Researcher: The target is the anti-sigma F factor from an unclassified Candidatus Epulonipiscium.

Target sequence: MVSNQMDIKFKSISSNNSFARAVVGAFLAQLDPTVEQIYDIKMAVSEAVTNAIIHGYNENEDNWVELICRYEQDETGSDVVIEVIDTGCGIENLDQARCEMFSSTAERAGLGFTVMEAVVDKVDIMSKLGEGTRVALHTRLTA

Starting minibinder: MIVDEVTLQRLHDGVLEISTKRFYFDDDTTDEERREAADEAFEEFKERVGDGEGVKIASVRELPPSERRRR

Here is the predicted structure of the unmutated complex.
């Protein structure tokens, strides 16, 4: 019924992680989330932005991170989607054998995905080597 | 409560797609019902990313209590 979206881009500077968390918090405040809900979302956003800056761009500050946050409200709650997009190096080891290894819990934990998976309902990742990565965080907020 | 973590994966033309989703079930939910939920998620994933070679359910795990953070 009610929908809303923001799209922003910011430089791949490590201090912009806190900016990203603050922006997401301010945008989603309109949904009156609990303290725990917003804390969990900010933690997931922090991990995704860290991946883009550190792993996607190798801490090169002359690049951009795109952050999209959108929601749709219905009678029982709100569906929230947050996307973090980089055009960096992409996820290495994309051959068949390495792709199977990448799905292991230990490897995902090294890129912060275990933290994201623990605090949101669904995590989607799309990546191509040399072209970048998109991480989409899905969560439903109910009262 | 039973919590299953399903990881869906496609690698095609150098593009990696991964989707990880948690499912929450009542304690009396049957194994068949849990499998059907995972299969449904896989079909939805294939509709989004494409069916064919390189697409699979990478894992289905029942999470132990220590990993059950979502309320």
């Amino acid at each position: 019924m009610v929908s809303n979206q923001m799209d922003i881009k910011f430089k791949s500077i490590s201090s912009n992680n806190s900016f990203a968390r603050a922006v997401v918090g301010a945008f989603l405040a309109q949904l009156d989330p609990t303290v725990e809900q917003i804390y969990d979302i900010k933690m997931a956003v922090s991990e995704a932005v860290t991946n883009a800056i550190i792993h996607g761009y190798n801490e090169n500050e002359d690049n951009w991170v795109e952050l999209i946050c959108r929601y749709e409200q219905d009678e029982t709650g709100s569906d929230v989607v947050i996307e973090v997009i980089d055009t960096g190096c992409g996820i290495e080891n994309l051959d068949q054998a390495r792709c199977e290894m990448f799905s292991s819990t230990a490897e995902r934990a090294g890129l912060g995905f275990t933290v994201m998976e623990a605090v949101v309902d669904k995590v989607d990742i799309m990546s191509k080597l040399g072209e970048g990565t998109r991480v989409a965080l899905h969560t439903r907020l109910t009262a | 409560m039973i919590v299953d973590e399903v990881t869906l994966q496609r690698l095609h033309d150098g593009v990696l797609e991964i989707s990880t989703k948690r499912f929450y079930f009542d304690d009396d939910t049957t194994d068949e019902e849990r499998r059907e939920a995972a299969d449904e998620a896989f079909e939805e994933f294939k509709e989004r990313v494409g069916d064919g070679e390189g697409v699979k359910i990478a894992s289905v795990r029942e999470l132990p209590p220590s990993e059950r953070r979502r309320r």

Every structure and binding effect here is computed rather than measured.

What is the net effect on binding of swapping L16P and T20V into the starting binder?

Modeller: A large predicted loss, with no reliable pose. Both sit in the binder's second strand. L16 rests against the target's L94, C99 and F102 and pairs its backbone with target S127, while T20 hydrogen-bonds to target E117 and pairs with V123. Proline lacks a backbone NH and could disrupt that pairing, but this candidate doesn't separate the swaps. The starting design remains the template, our best so far.

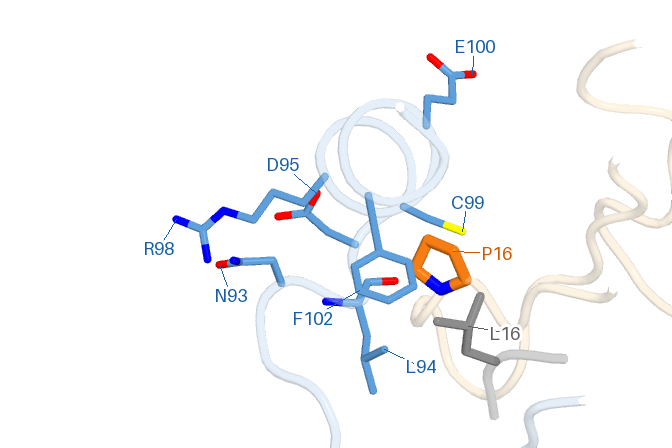
L16P laid onto the earlier pose near target L94, C99 and F102, with the old side chain gray, the new one orange and target residues blue. In every panel, a dashed line is a polar contact in that particular model; the discussion ignores those that don't recur across predictions.

Researcher: Does K21E reduce the binder's affinity?

Modeller: No, it raises the predicted affinity. Either side chain at this second-strand position lies against the target's K122. Replacing a positive neighbour with a negative one plausibly relieves repulsion, although no salt bridge appears. This candidate becomes the template.

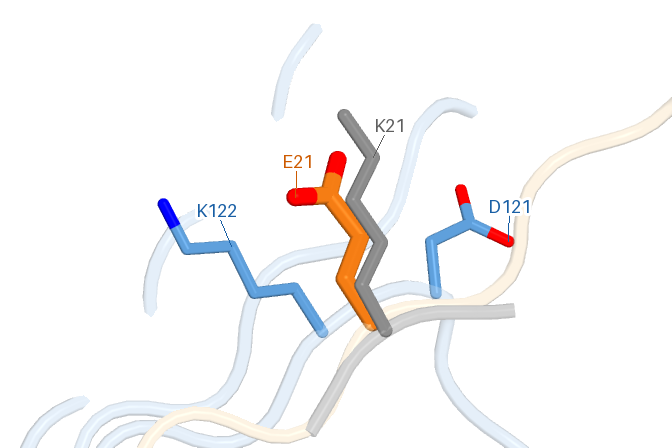
K21E beside target D121 and K122.

Researcher: Do L11Y, L16E and S19F together make a weaker binder?

Modeller: Yes, far weaker in the prediction, and the pose is uncertain. In the template, first-strand L11 leans on target D95 and C99, L16 covers target C99 and F102, and S19 hydrogen-bonds to target D124. Charge on a greasy patch or bulk at a small polar site could each be costly. We keep none of them.

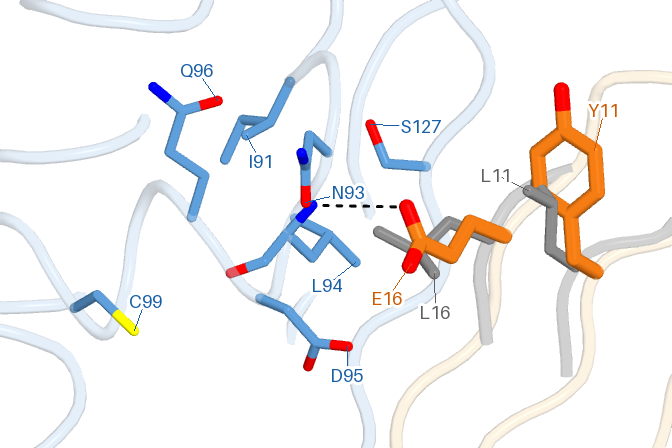
L16E and L11Y near target L94, D95 and C99.

Researcher: What is the net effect of E5D, R48Y and R71N?

Modeller: A predicted loss, so the template stands. In the binder's first strand, D5 is still an acid near the target's acidic E117. On the binder's helix, position 48 trades a salt bridge with target D124 for a hydrogen bond to target R134. The tail residue loses its faint touch on target D121 and R140, and binder R22 comes off target A118. The blame can't be apportioned.

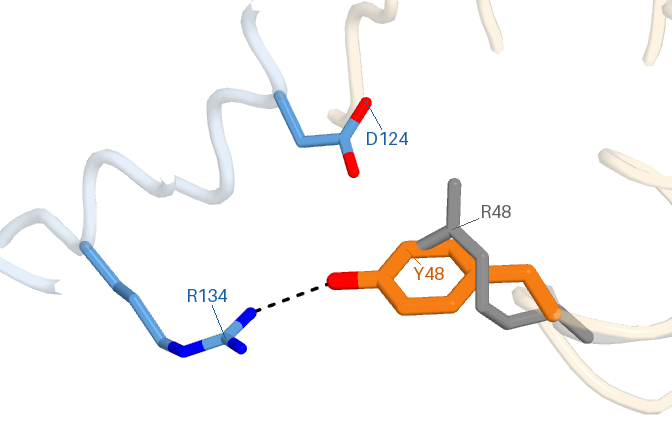
R48Y with target D124 and R134.

Researcher: Does Q9A lower affinity?

Modeller: Yes, predicted affinity falls sharply, and no dependable pose remains. Q9 reaches from the binder's first strand to hydrogen-bond with target S103. Alanine has neither the length nor the polar tip, which suggests this contact helps seat the binder. Q9 stays.

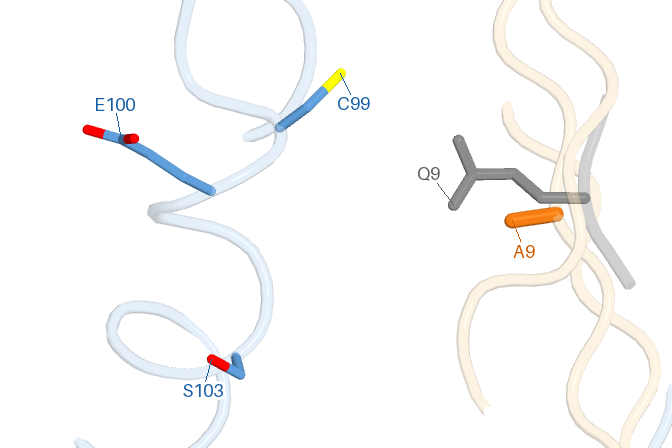
Q9A near target C99, E100 and S103.

Researcher: Is the binder weaker with S19D and E21V?

Modeller: Much weaker, as modelled, and it can't be placed with confidence. Aspartate would put a negative charge where S19 hydrogen-bonds to the target's negative D124, and valine removes the acid beside target K122. Either could hurt, and both are dropped.

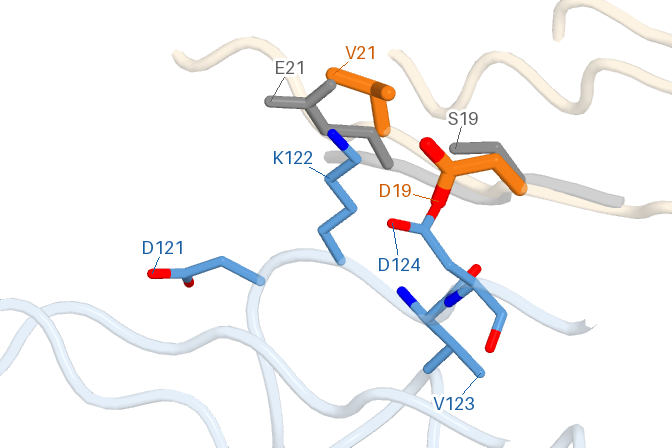
S19D and E21V laid onto the earlier pose, alongside target D121 to D124.

Researcher: What does Q9M do to binding overall?

Modeller: It gives a predicted loss, though milder than alanine's. Methionine settles against target C99 instead of bonding to S103, and binder L16 loses contact with target F102. Length seems to recover part of glutamine's contribution, but not that of its polar end. The template is unchanged.

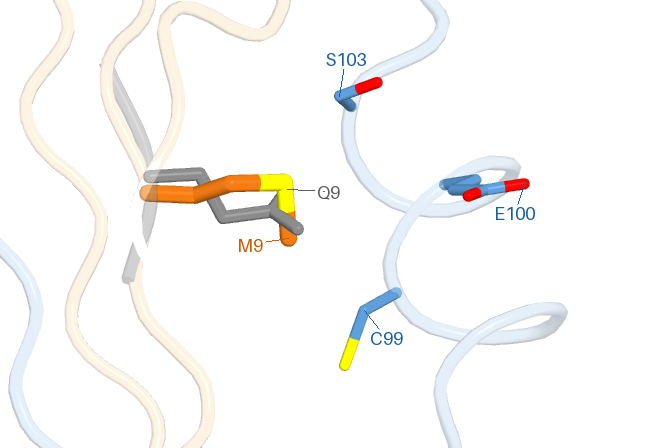
Q9M with target C99, E100 and S103.

Researcher: Does E17Y cost any affinity?

Modeller: No, predicted affinity stays about level. Tyrosine lies on target M126 from the second strand, as glutamate does. Meanwhile binder L11 leaves target C99, and binder K56 loses its salt bridge to target E100. A ring suits a methionine neighbour, but brings no net benefit here, so the template keeps E17.

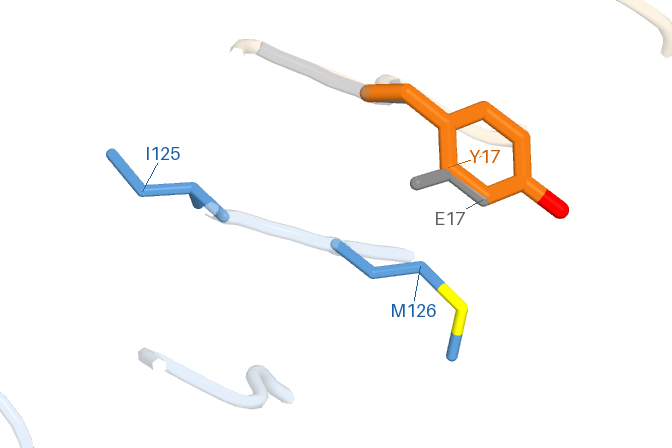
E17Y beside target I125 and M126.

Researcher: Would Y24G weaken the binder?

Modeller: It is predicted to be roughly equivalent. Y24, in the second strand, hydrogen-bonds to target D121, while glycine makes no lasting contact. That bond appears dispensable, but with nothing gained, Y24 stays.

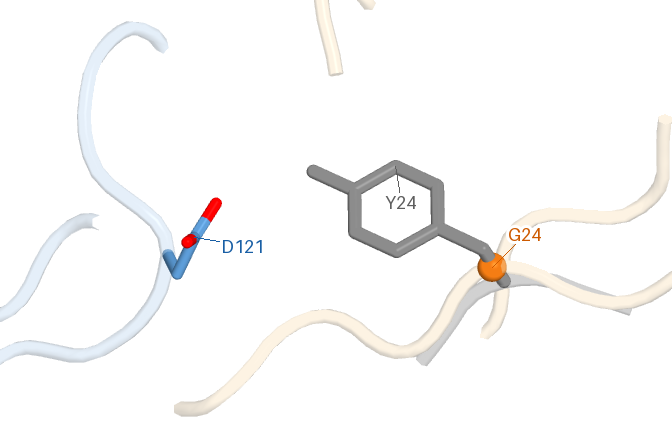
Y24G near target D121.

Researcher: What is the net result of L11R with R69M?

Modeller: A loss in predicted binding. Arginine 11 only grazes target E92 and D95, where leucine rests on D95 and C99. In the binder's tail, methionine gives up R69's contacts with target V119 and V120 and its salt bridge to D121. Binder L16 and I18 also leave target F102. Both sites suffer, so I can't single one out, and neither swap is kept.

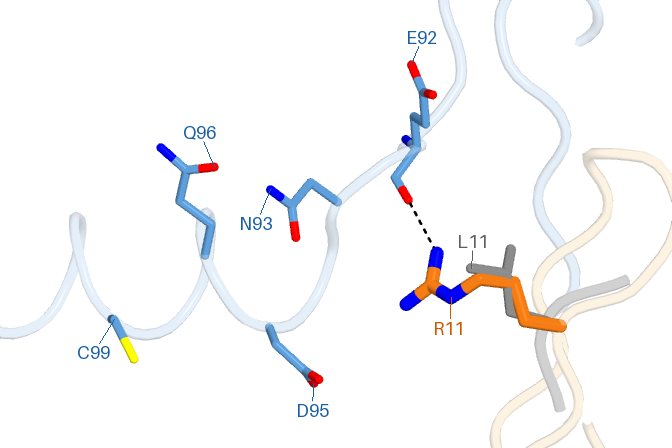
L11R near target E92, D95 and C99.

Researcher: Do E5K, E17Y and F42M reduce affinity?

Modeller: No, the computed affinity rises, and all three enter the template. Where E5 faced a like charge, K5 lies against target E117, forms a salt bridge with it and hydrogen-bonds to the backbone of target M101. Y17 stays on target M126, and helix position 42 has no steady contact either way.

Nearby contacts rearrange: the binder's T7, Q9 and I18 now meet target F102, R98 and M101 respectively, while L11 leaves target C99, and L16 and I18 leave F102. Since E17Y alone was neutral, the charge reversal is the likeliest contributor, but it isn't isolated.

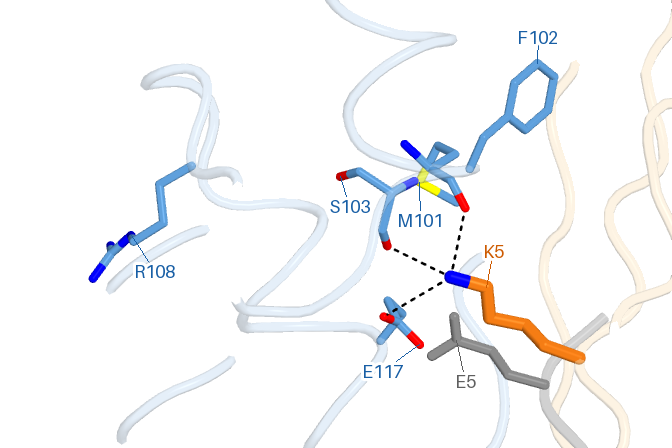
E5K with target M101 and E117.

Researcher: Does R22L make it a weaker binder?

Modeller: Yes, far weaker by prediction. From the second strand, R22 forms a salt bridge with target E117, hydrogen-bonds to its backbone and rests on A118. Leucine retains only the backbone pairing with target D121. Binder T20 gains a hydrogen bond to E117 but loses side-chain contact with target V123, and K5 no longer lies against E117. Arginine's long reach and charged tip seem central here, so it stays.

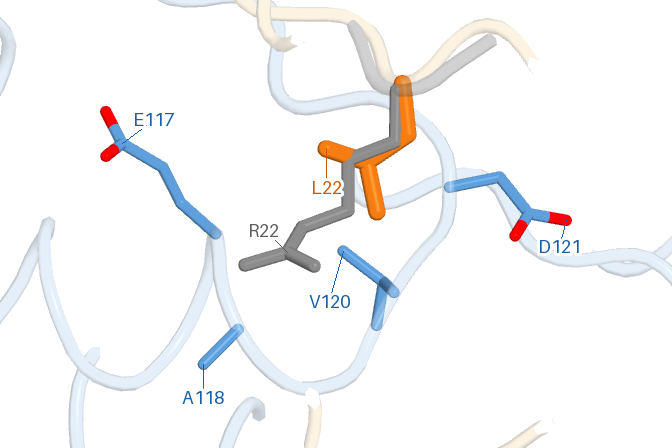
R22L near target E117, A118 and D121.

Researcher: What is the net effect of T20V alone?

Modeller: Essentially none is predicted, and the template keeps T20. The side-chain contact moves from target M101 and V123 to E117, while the backbone pairing with V123 holds. Valine shares threonine's branched, strand-friendly shape. This points toward proline as the trouble in the first candidate, though the template has changed since then.

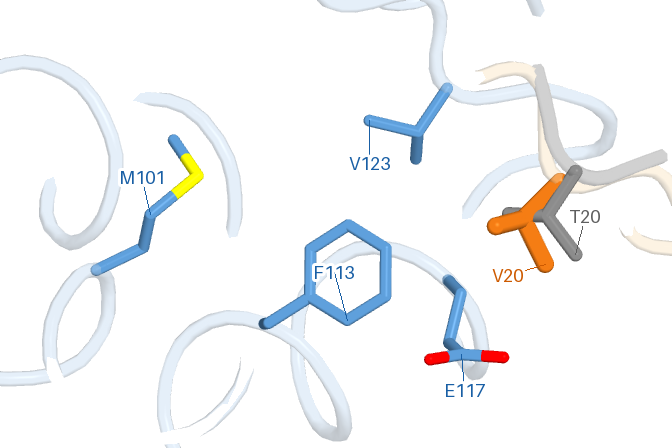
T20V among target M101, E117 and V123.

Researcher: Does E21R reduce affinity?

Modeller: Yes, the predicted affinity drops. Arginine still lies against target K122, but binder T20 loses side-chain contact with target V123, and Y24 loses its bond to target D121. Both lysine and arginine have now fared worse than glutamate, which fits repulsion from K122. E21 stays.

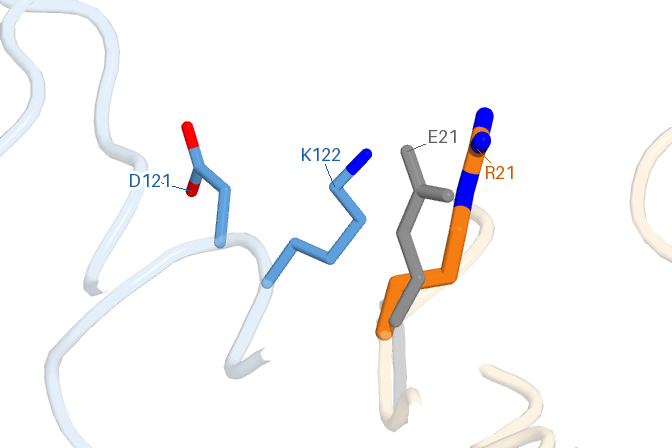
E21R beside target D121 and K122.

Researcher: Is the R69F candidate weaker?

Modeller: Yes, it is modelled as weaker. In this template, the tail's R69 only brushes target A118 and V119, and phenylalanine just skims V119, V120 and D121. Such faint contacts don't explain the loss. We retain arginine.

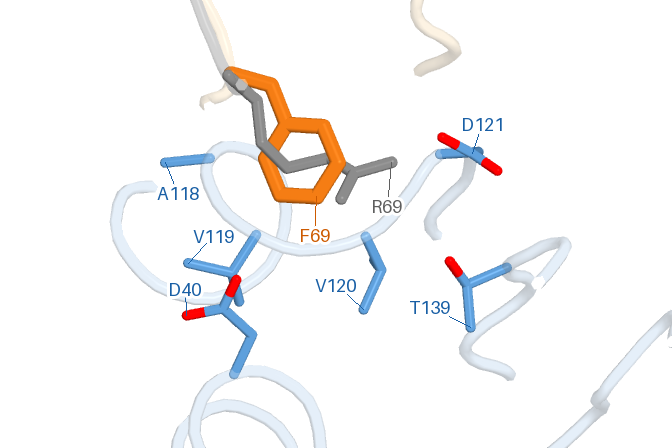
R69F near target A118, V119, V120 and D121.

Researcher: Where do K5E and Q9R leave binding?

Modeller: At a net predicted loss, so both are discarded. E5 gives up lysine's bonds and again puts like charges together at target E117. R9 exchanges a hydrogen bond to target R98 for a salt bridge with D95. Binder I18 moves from target M101 to L94, and T7 leaves target F102. This fits a preference for lysine at position 5, though Q9R may contribute.

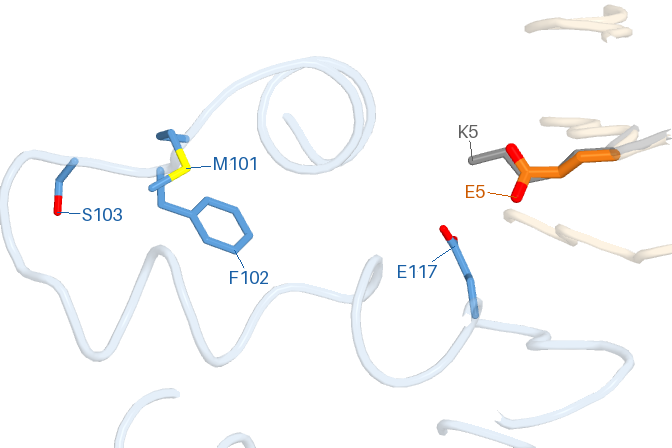
K5E near target M101 and E117.

Researcher: Do D13N, L16K and Y17K lower affinity?

Modeller: Yes, steeply, according to the prediction. Loop position 13 hardly meets target K128 either way, and K17 still lies on target M126. K16 keeps its L94 contact and backbone pairing, and even adds a salt bridge to target D95 and a hydrogen bond to I91's backbone. But binder K5, Q9 and T20 lose contacts with target E117, R98 and M101 respectively. New polar bonds need not repay disruption elsewhere, and the template stands.

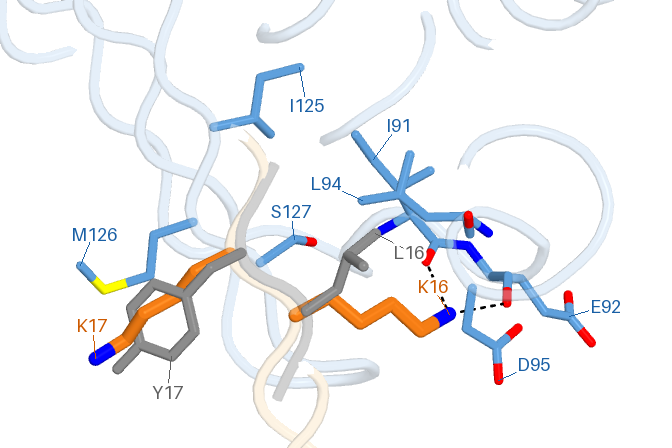
L16K and Y17K near target I91, L94, D95 and M126.

Researcher: Do K5Y, Q9E and E21T weaken the binder?

Modeller: Yes, weaker binding is predicted, and the pose shifts. Y5 rests on target E117 and A118 but can't form lysine's salt bridge. E9 loses the bond to target R98 and scarcely reaches L94, while T21 only grazes target D121 and K122. Binder L16 slides from target L94 to N93. Three polar or charged partnerships go at once, so no one swap takes the blame, and none is kept.

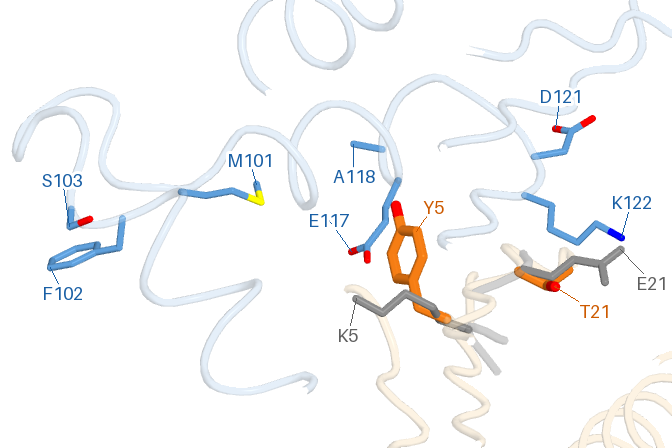
K5Y and E21T near target E117, A118, D121 and K122.

Researcher: What is the net effect of F23L and R48W?

Modeller: A predicted gain, and both join the template. Second-strand position 23 has no steady target contact before or after. On the helix, R48 forms a salt bridge with target D124 but sits near the positive K122. Tryptophan gives up the bridge, escapes that repulsion and lies against D124. Binder R71 also gains a salt bridge with target D40. W48 may be responsible, but L23 could matter through the binder's own fold.

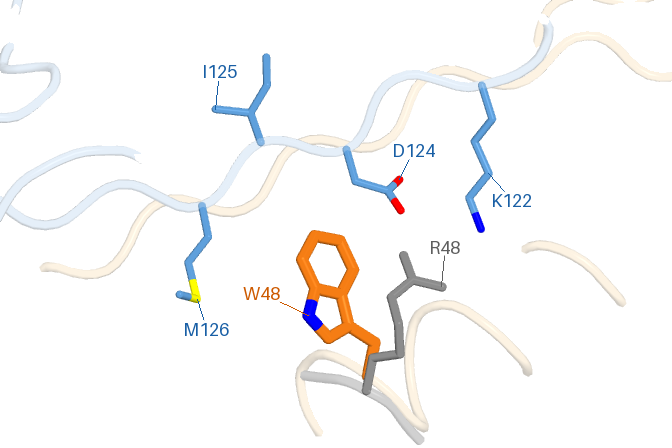
R48W with target K122 and D124.

Researcher: Which design is best overall?

Modeller: That one, carrying E5K, E17Y, K21E, F23L, F42M and R48W. It has a confidently modelled interface and is predicted to bind far better than the start.

Final sequence: MIVDKVTLQRLHDGVLYISTERLYFDDDTTDEERREAADEAMEEFKEWVGDGEGVKIASVRELPPSERRRR

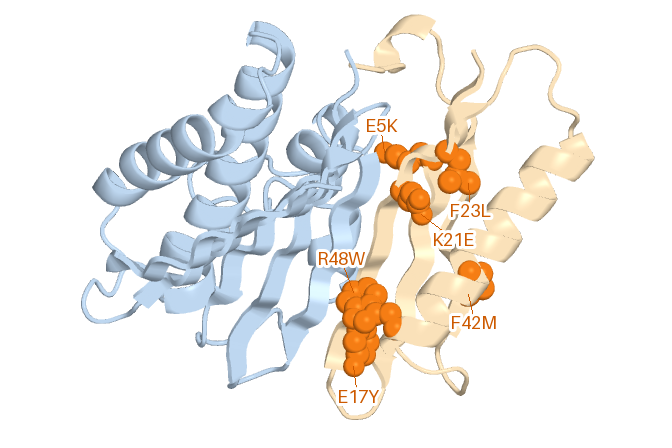
The final complex, with the target pale blue, the binder pale orange and side chains that differ from the start as orange spheres.

Researcher: What does this target want from a binder?

Modeller: The predictions favor a strand that pairs with the target's own, with binder positions 16, 18, 20 and 22 bonding to the backbone of target S127, I125, V123 and D121. Along it, they favor leucine at 16 by target I91 and L94, isoleucine at 18, a small hydrogen-bonding serine at 19 for D124, an acid at 21 beside K122, and arginine at 22 reaching E117 and A118.

Around that strand, they favor lysine at 5 for target E117, glutamine at 9, and tail arginines at 69 and 71, which end up by target E36 and D40. Tryptophan at 48 looks useful, though, like lysine at 5, it arrived with other swaps. There is latitude at 17 and 24, and 20 accepts threonine or valine.

The clearest predicted penalties come from alanine or methionine at 9, a positive charge at 21, leucine at 22 and phenylalanine at 69. Proline or charge at 16, and bulk or an acid at 19, also look best avoided, although those were only tried in combination.